# Designing a nanobody against a HAD-superfamily hydrolase

The target is a HAD-superfamily hydrolase from Halodesulfurarchaeum, possibly a single domain of it.

Target sequence: MHVVFDMDGVLLDSQAELGWLDRALDETLQAFDIEPTPERRELLYPPNLRNFEQAAKDLGVPPAELWPVRHRHYVQEKERALKTGQIVPFPDIQQVHTLAQEHPVSIISNSPESIVETFVAVADLDAVVAHWIGRGDDLETIERMKPDPAFYEDLVDRAGPDEYVYVGDTSSDALFAQRTGMDFVHLDRSGGQVSSLAGAIELIRGGN

Starting nanobody, numbered sequentially along the chain: EVQLVESGGGLVQAGGSLRLSCVASGITKLSNAMAWYRQPPGNERDWVATIIREYTDYADSVKGRFTVSRDNAKNTLYLQMNSLEPEDTATYYCWDIRLQIWGQGTLVTVSS

Predicted structure:
Amino acid sequence: MHVVFDMDGVLLDSQAELGWLDRALDETLQAFDIEPTPERRELLYPPNLRNFEQAAKDLGVPPAELWPVRHRHYVQEKERALKTGQIVPFPDIQQVHTLAQEHPVSIISNSPESIVETFVAVADLDAVVAHWIGRGDDLETIERMKPDPAFYEDLVDRAGPDEYVYVGDTSSDALFAQRTGMDFVHLDRSGGQVSSLAGAIELIRGGN
Amino acid sequence: EVQLVESGGGLVQAGGSLRLSCVASGITKLSNAMAWYRQPPGNERDWVATIIREYTDYADSVKGRFTVSRDNAKNTLYLQMNSLEPEDTATYYCWDIRLQIWGQGTLVTVSS
């Protein structure tokens, strides 16, 4: 059994402080002389490529020009937030170390892969996690994000066939697990039935 | 229980140097990600420097003057502070980012 974790909202408390995200989106808009507003920030955080292309049209900026600037500021601000401890691993991150003694552990995230790499280092997971996969840098890589199975297929190519269990926190994570055929453990840090890594790991072990 | 203890603070004249130490106990090795913060009198804590393994980064106000380093064999984080200015007067704290544990702090006073 190979256990696969989402990063944001599962291992990394990236919603504890959102000033970094607002800065990244504001800097993106300002690079094109667009006045930042909450509505315009939301346009820069689309669920898919089609929505990003429409957002770019609404802003009057070609998508191929908008995305590299948005990606650069997003990476810069999220990496700074990680490195300064404004966003941190959840306090129970040590449970991943314990689980990794029993099962291979990997990370799949829609965050940029460089951010996943920084998180792995910050959380002391670099000798513990077998593989980490994040989003690429180019506009086209939006289509590869969860719930698309592409990141799962990449993981299987690296690690080989196995029984995979996915731990995620959103409806997009549930759909990703459904599309890939992975067993799904829903971890909801806001107070669901499973709200901690210990609880999630207990379900994984209880499936024995 | 993991504890962080800072030392090396004191009174120094402007232009002087100090080396701060942060010793971690209750763990077998320092976490990859350690940081220094400082709290000027009557103000909030400000980020100073971070080390992640061997990668280092600094606040703009201290770049070129301060150096963060680590000695994993001694479970010790260091902050070398050179060319000190009165604006560097603060209580300095080390912080383990993964464990979210603060030290108790060491006072640095820079006189003009």
């Amino acid at each position: 059994m190979h256990v696969v974790f989402d990063m944001d909202g599962v291992l990394l408390d990236s919603q504890a402080e959102l000033g970094w995200l607002d800065r990244a989106l504001d800097e993106t808009l300002q690079a094109f002389d667009i006045e930042p507003t909450p509505e315009r920030r939301e346009l820069l955080y689309p669920p898919n490529l089609r929505n990003f292309e429409q957002a770019a049209k609404d802003l009057g900026v070609p998508p191929a020009e908008l995305w590299p600037v948005r990606h650069r500021h997003y990476v810069q601000e999220k990496e700074r937030a990680l490195k300064t401890g404004q966003i941190v691993p959840f306090p129970d991150i040590q449970q991943v170390h314990t689980l990794a003694q029993e099962h291979p552990v990997s990370i799949i995230s829609n965050s940029p892969e460089s951010i996943v790499e920084t998180f792995v280092a910050v959380a002391d997971l670099d000798a513990v996690v077998a593989h980490w996969i994040g989003r690429g840098d180019d506009l086209e890589t939006i289509e590869r994000m969860k719930p698309d199975p592409a990141f799962y297929e990449d993981l299987v190519d690296r690690a080989g066939p196995d029984e995979y269990v996915y731990v995620g926190d959103t409806s997009s994570d549930a759909l990703f697990a459904q599309r890939t055929g992975m067993d799904f453990v829903h971890l909801d840090r806001s107070g669901g039935q499973v709200s901690s890594l210990a609880g999630a790991i207990e379900l994984i072990r209880g499936g024995n | 229980e993991v504890q962080l203890v800072e030392s090396g603070g004191g009174l120094v004249q402007a232009g002087g140097s100090l080396r701060l130490s942060c010793v971690a106990s209750g763990i077998t090795k320092l976490s990859n990600a350690m940081a220094w913060y400082r709290q000027p009198p009557g103000n909030e804590r400000d980020w100073v420097a971070t080390i992640i393994r061997e990668y280092t980064d600094y606040a703009d106000s201290v770049k070129g003057r301060f150096t963060v380093s680590r000695d994993n064999a001694k479970n010790t984080l260091y902050l070398q502070m050179n060319s000190l200015e009165p604006e560097d007067t603060a209580t300095y704290y080390c912080w383990d980012i993964r464990l979210q544990i603060w030290g108790q702090g060491t006072l640095v006073t820079v006189s003009s």

All structures and binding effects here are predicted by computation; none has been measured.

## Trial 1: S31T

Q: What does S31T do in the binder's CDR1?

A: It is predicted to impair binding severely. S31 only grazes target D124, and with threonine the nanobody has no reliable placement. So slight a contact does not explain the loss, and the starting design remains the running best.

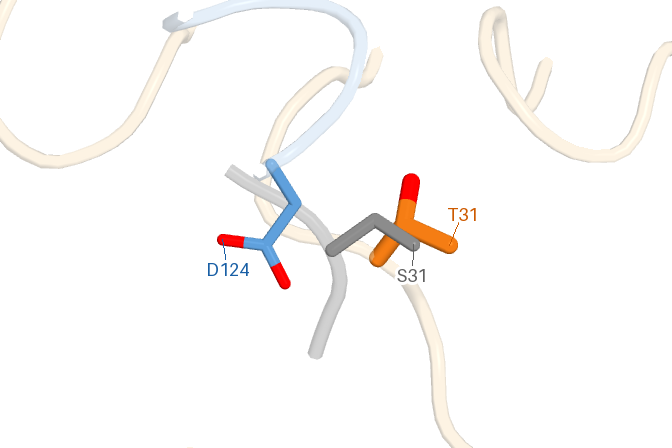
S31T beside target D124, with the old side chain gray, the new one orange and target residues blue. Each close-up shows one of several predicted models, with close polar atoms joined by dashes; the text goes by what most predictions agree on, which may be fewer bonds.

## Trial 2: Y55D

Q: How does Y55D fare in CDR2?

A: It scores above the starting design and becomes the running best. Y55 lies against target K83 and hydrogen-bonds to it, whereas D55 makes no lasting contact. A negative charge near that lysine may be favorable, but the contacts alone do not explain the gain.

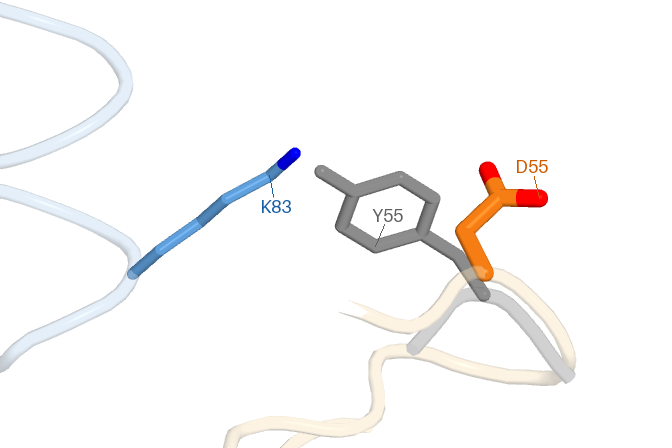
Y55D with target K83.

## Trial 3: R53Y/R98A

Q: What happens when R53Y/R98A removes arginines from CDR2 and CDR3?

A: Predicted binding is about unchanged, so neither change is kept. Y53 still touches target A121 and D126, but a hydrogen bond replaces the salt bridge to D126. A98 stays against target A123 and D124, giving up the arginine's contact with I93, hydrogen bond to Q94 and salt bridge to D124. Binder I97 and L99 gain contact with target V122 and Q94, respectively, which may compensate.

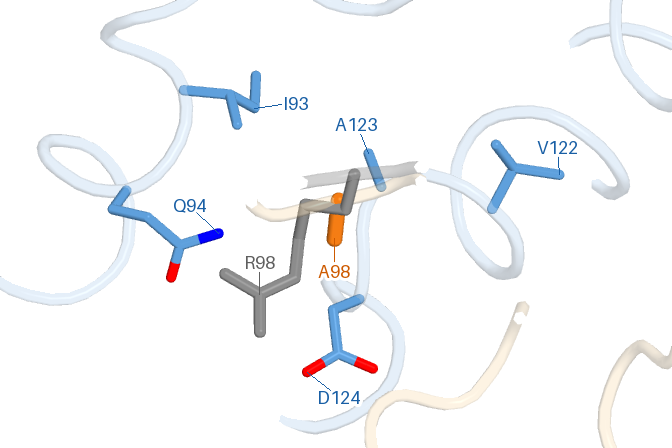
R98A with target I93, Q94, V122, A123 and D124.

## Trial 4: S31T/R53Y

Q: How do CDR1 and CDR2 respond to S31T/R53Y?

A: The pair is expected to hurt binding and is dropped. T31 has no stable contact, and Y53 hydrogen-bonds to target D124 in place of the arginine's salt bridge to D126. Binder N32 also loses its hydrogen bonds to both aspartates, a plausible source of the setback.

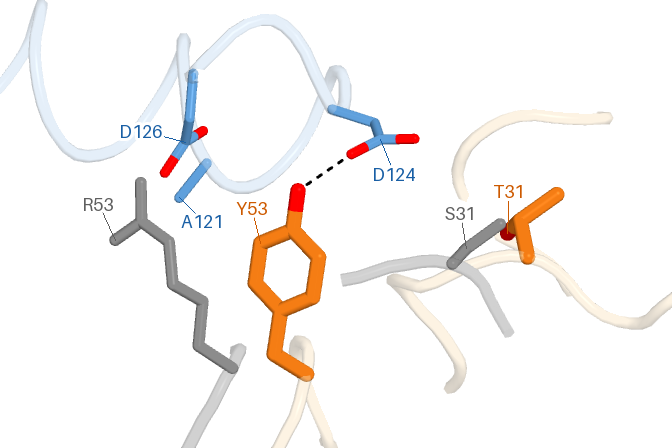
R53Y and S31T with target A121, D124 and D126.

## Trial 5: R53Y

Q: What does R53Y do alone?

A: It scores below the running best, so R53 stays. The tyrosine touches target A121 and D126 and hydrogen-bonds to D126, while binder I52 loses contact with A121. In this setting, a neutral hydroxyl seems an incomplete substitute for the salt bridge. The comparison also suggests that R98A offsets this cost in trial 3.

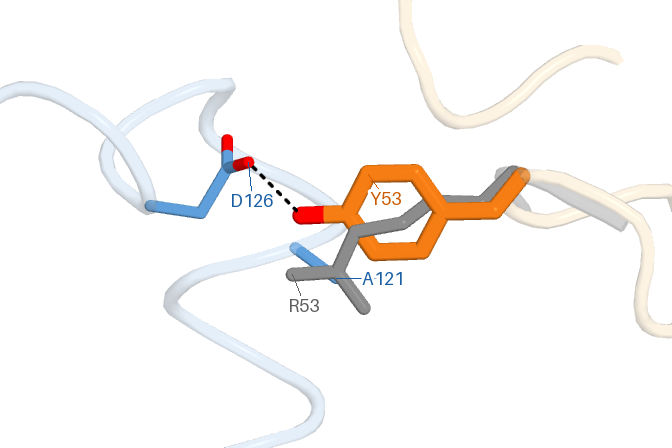
R53Y with target A121 and D126.

## Trial 6: I97F/R98A

Q: What comes of reshaping CDR3 with I97F/R98A?

A: This pair is predicted to improve binding, and both changes enter the running best. I97 only brushes the target, while the larger F97 rests against K83 and V122, whose hydrocarbon portions suit an aromatic ring. A98 gives up the salt bridge to target D124 but hydrogen-bonds to Q94 through its backbone.

Binder L99 also reaches target Q94, and binder Q100 gains a hydrogen bond to the backbone of target F90. A closer-fitting CDR3 may outweigh contacts lost by binder N32 and I52, though neither change is tested alone.

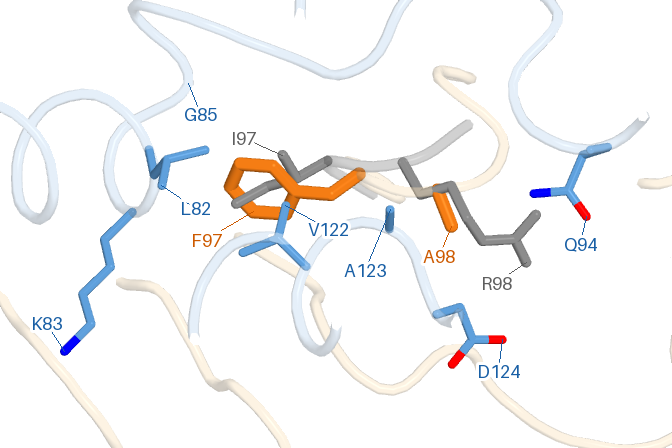
R98A and I97F with target residues including K83, Q94, V122, A123 and D124.

## Trial 7: N32G/T50I

Q: What follows from N32G in CDR1 together with T50I in CDR2?

A: The variant scores far below the running best and is discarded. N32 hydrogen-bonds to target D124 and D126, and T50 to the backbone of target K83. Neither glycine nor isoleucine offers a side-chain hydrogen bond, and no convincing complex emerges. Either change, or both, could be responsible.

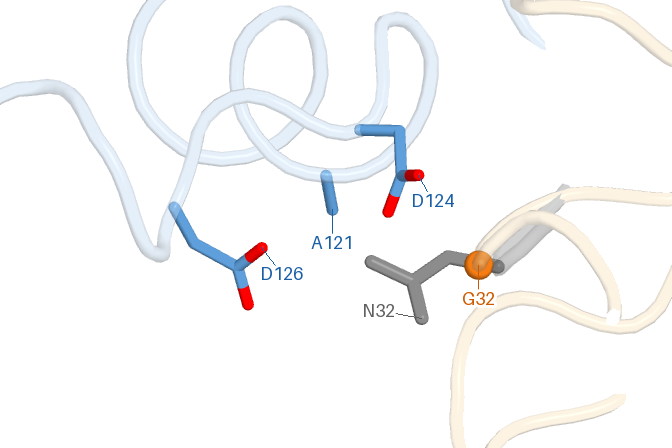
N32G with target A121, D124 and D126.

## Trial 8: A33V/T50Y/F97L

Q: How does A33V/T50Y/F97L, spanning all three CDRs, turn out?

A: A large loss of binding is predicted, and the changes are set aside. In the running best, A33 and F97 touch target V122, while T50 and F97 meet target K83. The variant's position is too uncertain to assign contacts. Valine and tyrosine may crowd this patch, and leucine may cover it less well, but their effects cannot be separated.

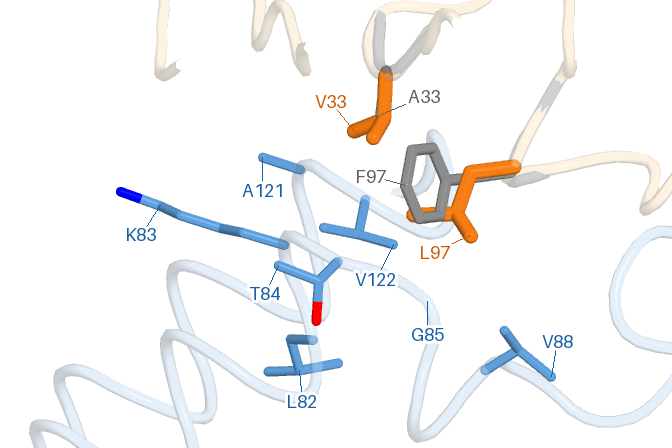
F97L and A33V, laid onto the earlier design's pose, with target residues including K83, T84, G85 and V122.

## Trial 9: A33S

Q: What does adding a hydroxyl through A33S do in CDR1?

A: It is expected to hurt binding, so alanine stays. S33 keeps the contact with target V122 and adds a hydrogen bond to the backbone of target A121. However, binder N32 loses its backbone hydrogen bond to target D124 and its hydrogen bond to D126. The new bond seems to cost more next door than it contributes.

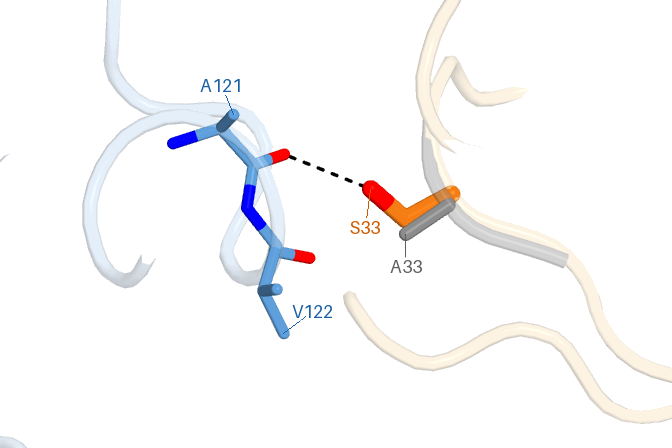
A33S with target A121 and V122.

## Trial 10: R53K/D57G/F97M

Q: Where does R53K/D57G/F97M, in CDR2 and CDR3, leave the design?

A: It scores below the running best and is not kept. K53 preserves the salt bridge to target D126. G57 loses the aspartate's salt bridge to target K83, and M97 touches V122 but no longer K83. The reduced hold on that lysine is a likely cause, despite new contacts from binder I52 and W95.

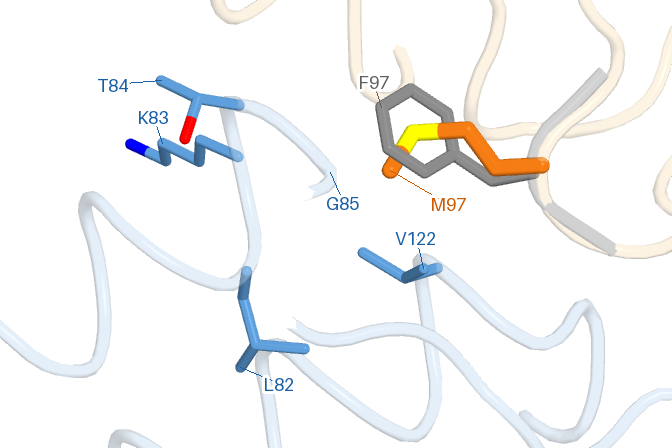
F97M with target residues including K83, G85 and V122.

## Trial 11: F97H

Q: How does F97H, exchanging one ring for another in CDR3, compare?

A: Histidine is predicted to impair binding, and F97 remains. H97 still touches target V122 but trades snug contact with K83 for a hydrogen bond to its backbone. Binder Q100 also loses its bond to target F90. This patch appears to prefer the larger, nonpolar ring.

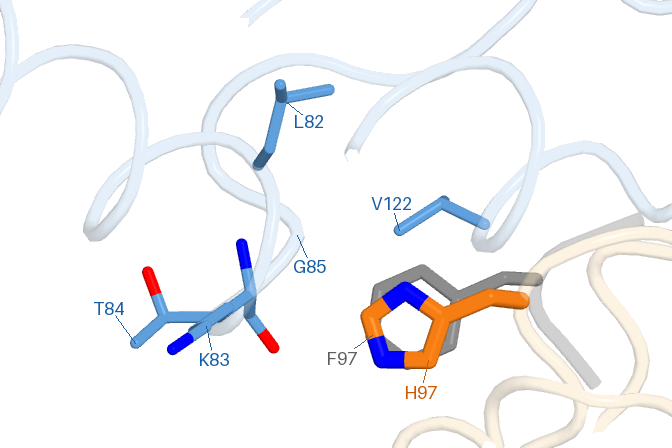
F97H with target residues including K83, G85 and V122.

## Trial 12: Q100G

Q: What is the effect of Q100G in CDR3?

A: The variant scores level with the running best, which keeps Q100. The glutamine touches target V88 and hydrogen-bonds to the backbones of P89 and F90, while glycine makes no persistent contact. Those bonds apparently add little overall, perhaps because water can satisfy the same groups.

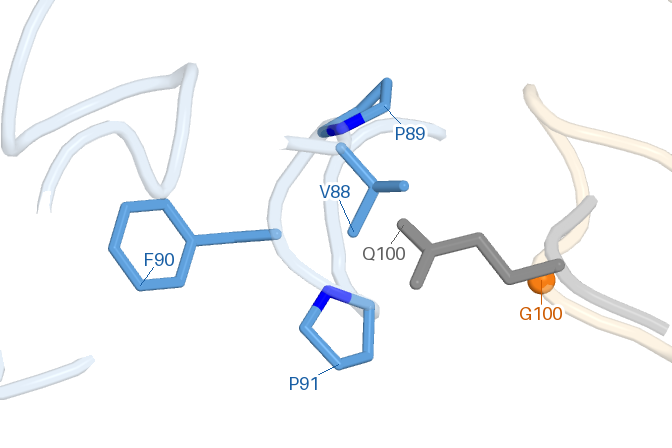
Q100G with target V88, P89, F90 and P91.

## Trial 13: I52A

Q: What happens when I52A shortens a CDR2 side chain?

A: This change is expected to hurt binding badly and is rejected. I52 leans against target K83, and with alanine the nanobody finds no dependable docking position. The isoleucine's bulk may shield the lysine's hydrocarbon stem, support the binder's loop, or both.

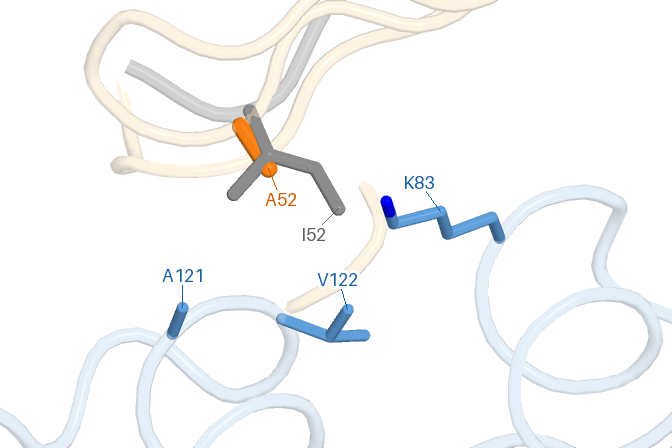
I52A with target K83, A121 and V122.

## Trial 14: K29R/S31T/R53Y

Q: What does K29R/S31T/R53Y do across CDR1 and CDR2?

A: The combination is predicted to improve binding and becomes the running best. K29 has no lasting contact, but R29 forms a salt bridge with target D124, and T31 now sits against that aspartate. Y53 replaces the salt bridge to target D126 with a hydrogen bond and contacts with A121 and D126. Binder N32 regains its bond to the backbone of target A121.

S31T and R53Y score poorly in earlier settings, so context evidently matters. R29 may restore the charge pairing that R98A removes, but CDR3 also differs from trial 4, so K29R cannot take sole credit.

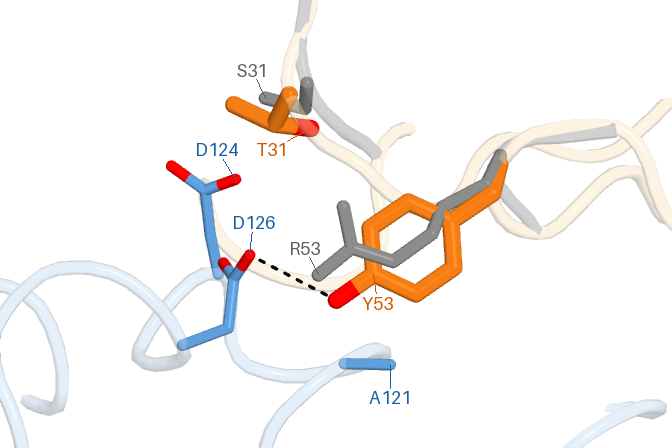
R53Y and S31T with target A121, D124 and D126.

## Trial 15: T50L/A98V/Q100Y

Q: How does T50L/A98V/Q100Y fare in CDR2 and CDR3?

A: It falls far below the running best in predicted binding and is dropped. Beforehand, T50 hydrogen-bonds to the backbone of target K83, A98 meets Q94 and A123, and Q100 bonds to P89 and F90. The variant has no trustworthy bound arrangement. Losing the threonine hydroxyl or crowding CDR3 could explain this, but no change is isolated.

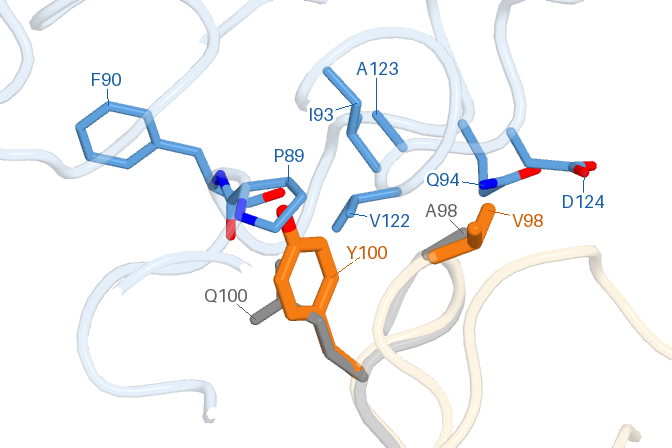
Q100Y and A98V, laid onto the earlier design's pose, with target residues including P89, F90, Q94 and A123.

## The overall best design

The design from trial 14 carries K29R/S31T/R53Y/Y55D/I97F/R98A. It scores far above the start, and its interface is predicted with confidence.

Final sequence: EVQLVESGGGLVQAGGSLRLSCVASGITRLTNAMAWYRQPPGNERDWVATIIYEDTDYADSVKGRFTVSRDNAKNTLYLQMNSLEPEDTATYYCWDFALQIWGQGTLVTVSS

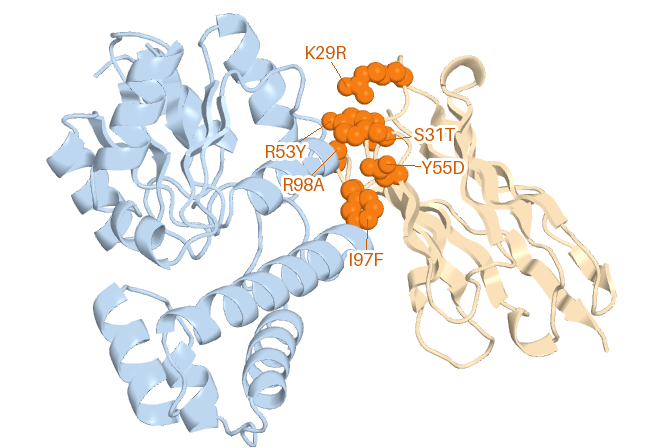
The whole final complex, with the target pale blue, the binder pale orange and side chains that differ from the start as orange spheres.

## What this target wants

Around target K83 and V122, the predictions favor nonpolar contact: a bulky I52, an aromatic F97 and a small A33 on the binder. Binder D57 supplies a complementary charge and T50 a hydrogen bond to the lysine's backbone, while framework Y37 and W47 meet target T84. Position 55 does better with aspartate than tyrosine, even without direct contact.

At target D124 and D126, the predictions favor hydrogen-bond donors and a positive charge, provided by binder N32, Y53 and R29. T31 and Y53 are supported only in combination with R29 and the reshaped CDR3. A small A98, introduced alongside F97, fits by target Q94 and A123, and the side chain of binder Q100 appears dispensable.

The predictions argue against shrinking binder I52, putting serine at 33 or histidine at 97, and disturbing the bonds made by N32. Replacing T50 with something larger also looks risky: every such variant scores far lower, although each carries other changes too.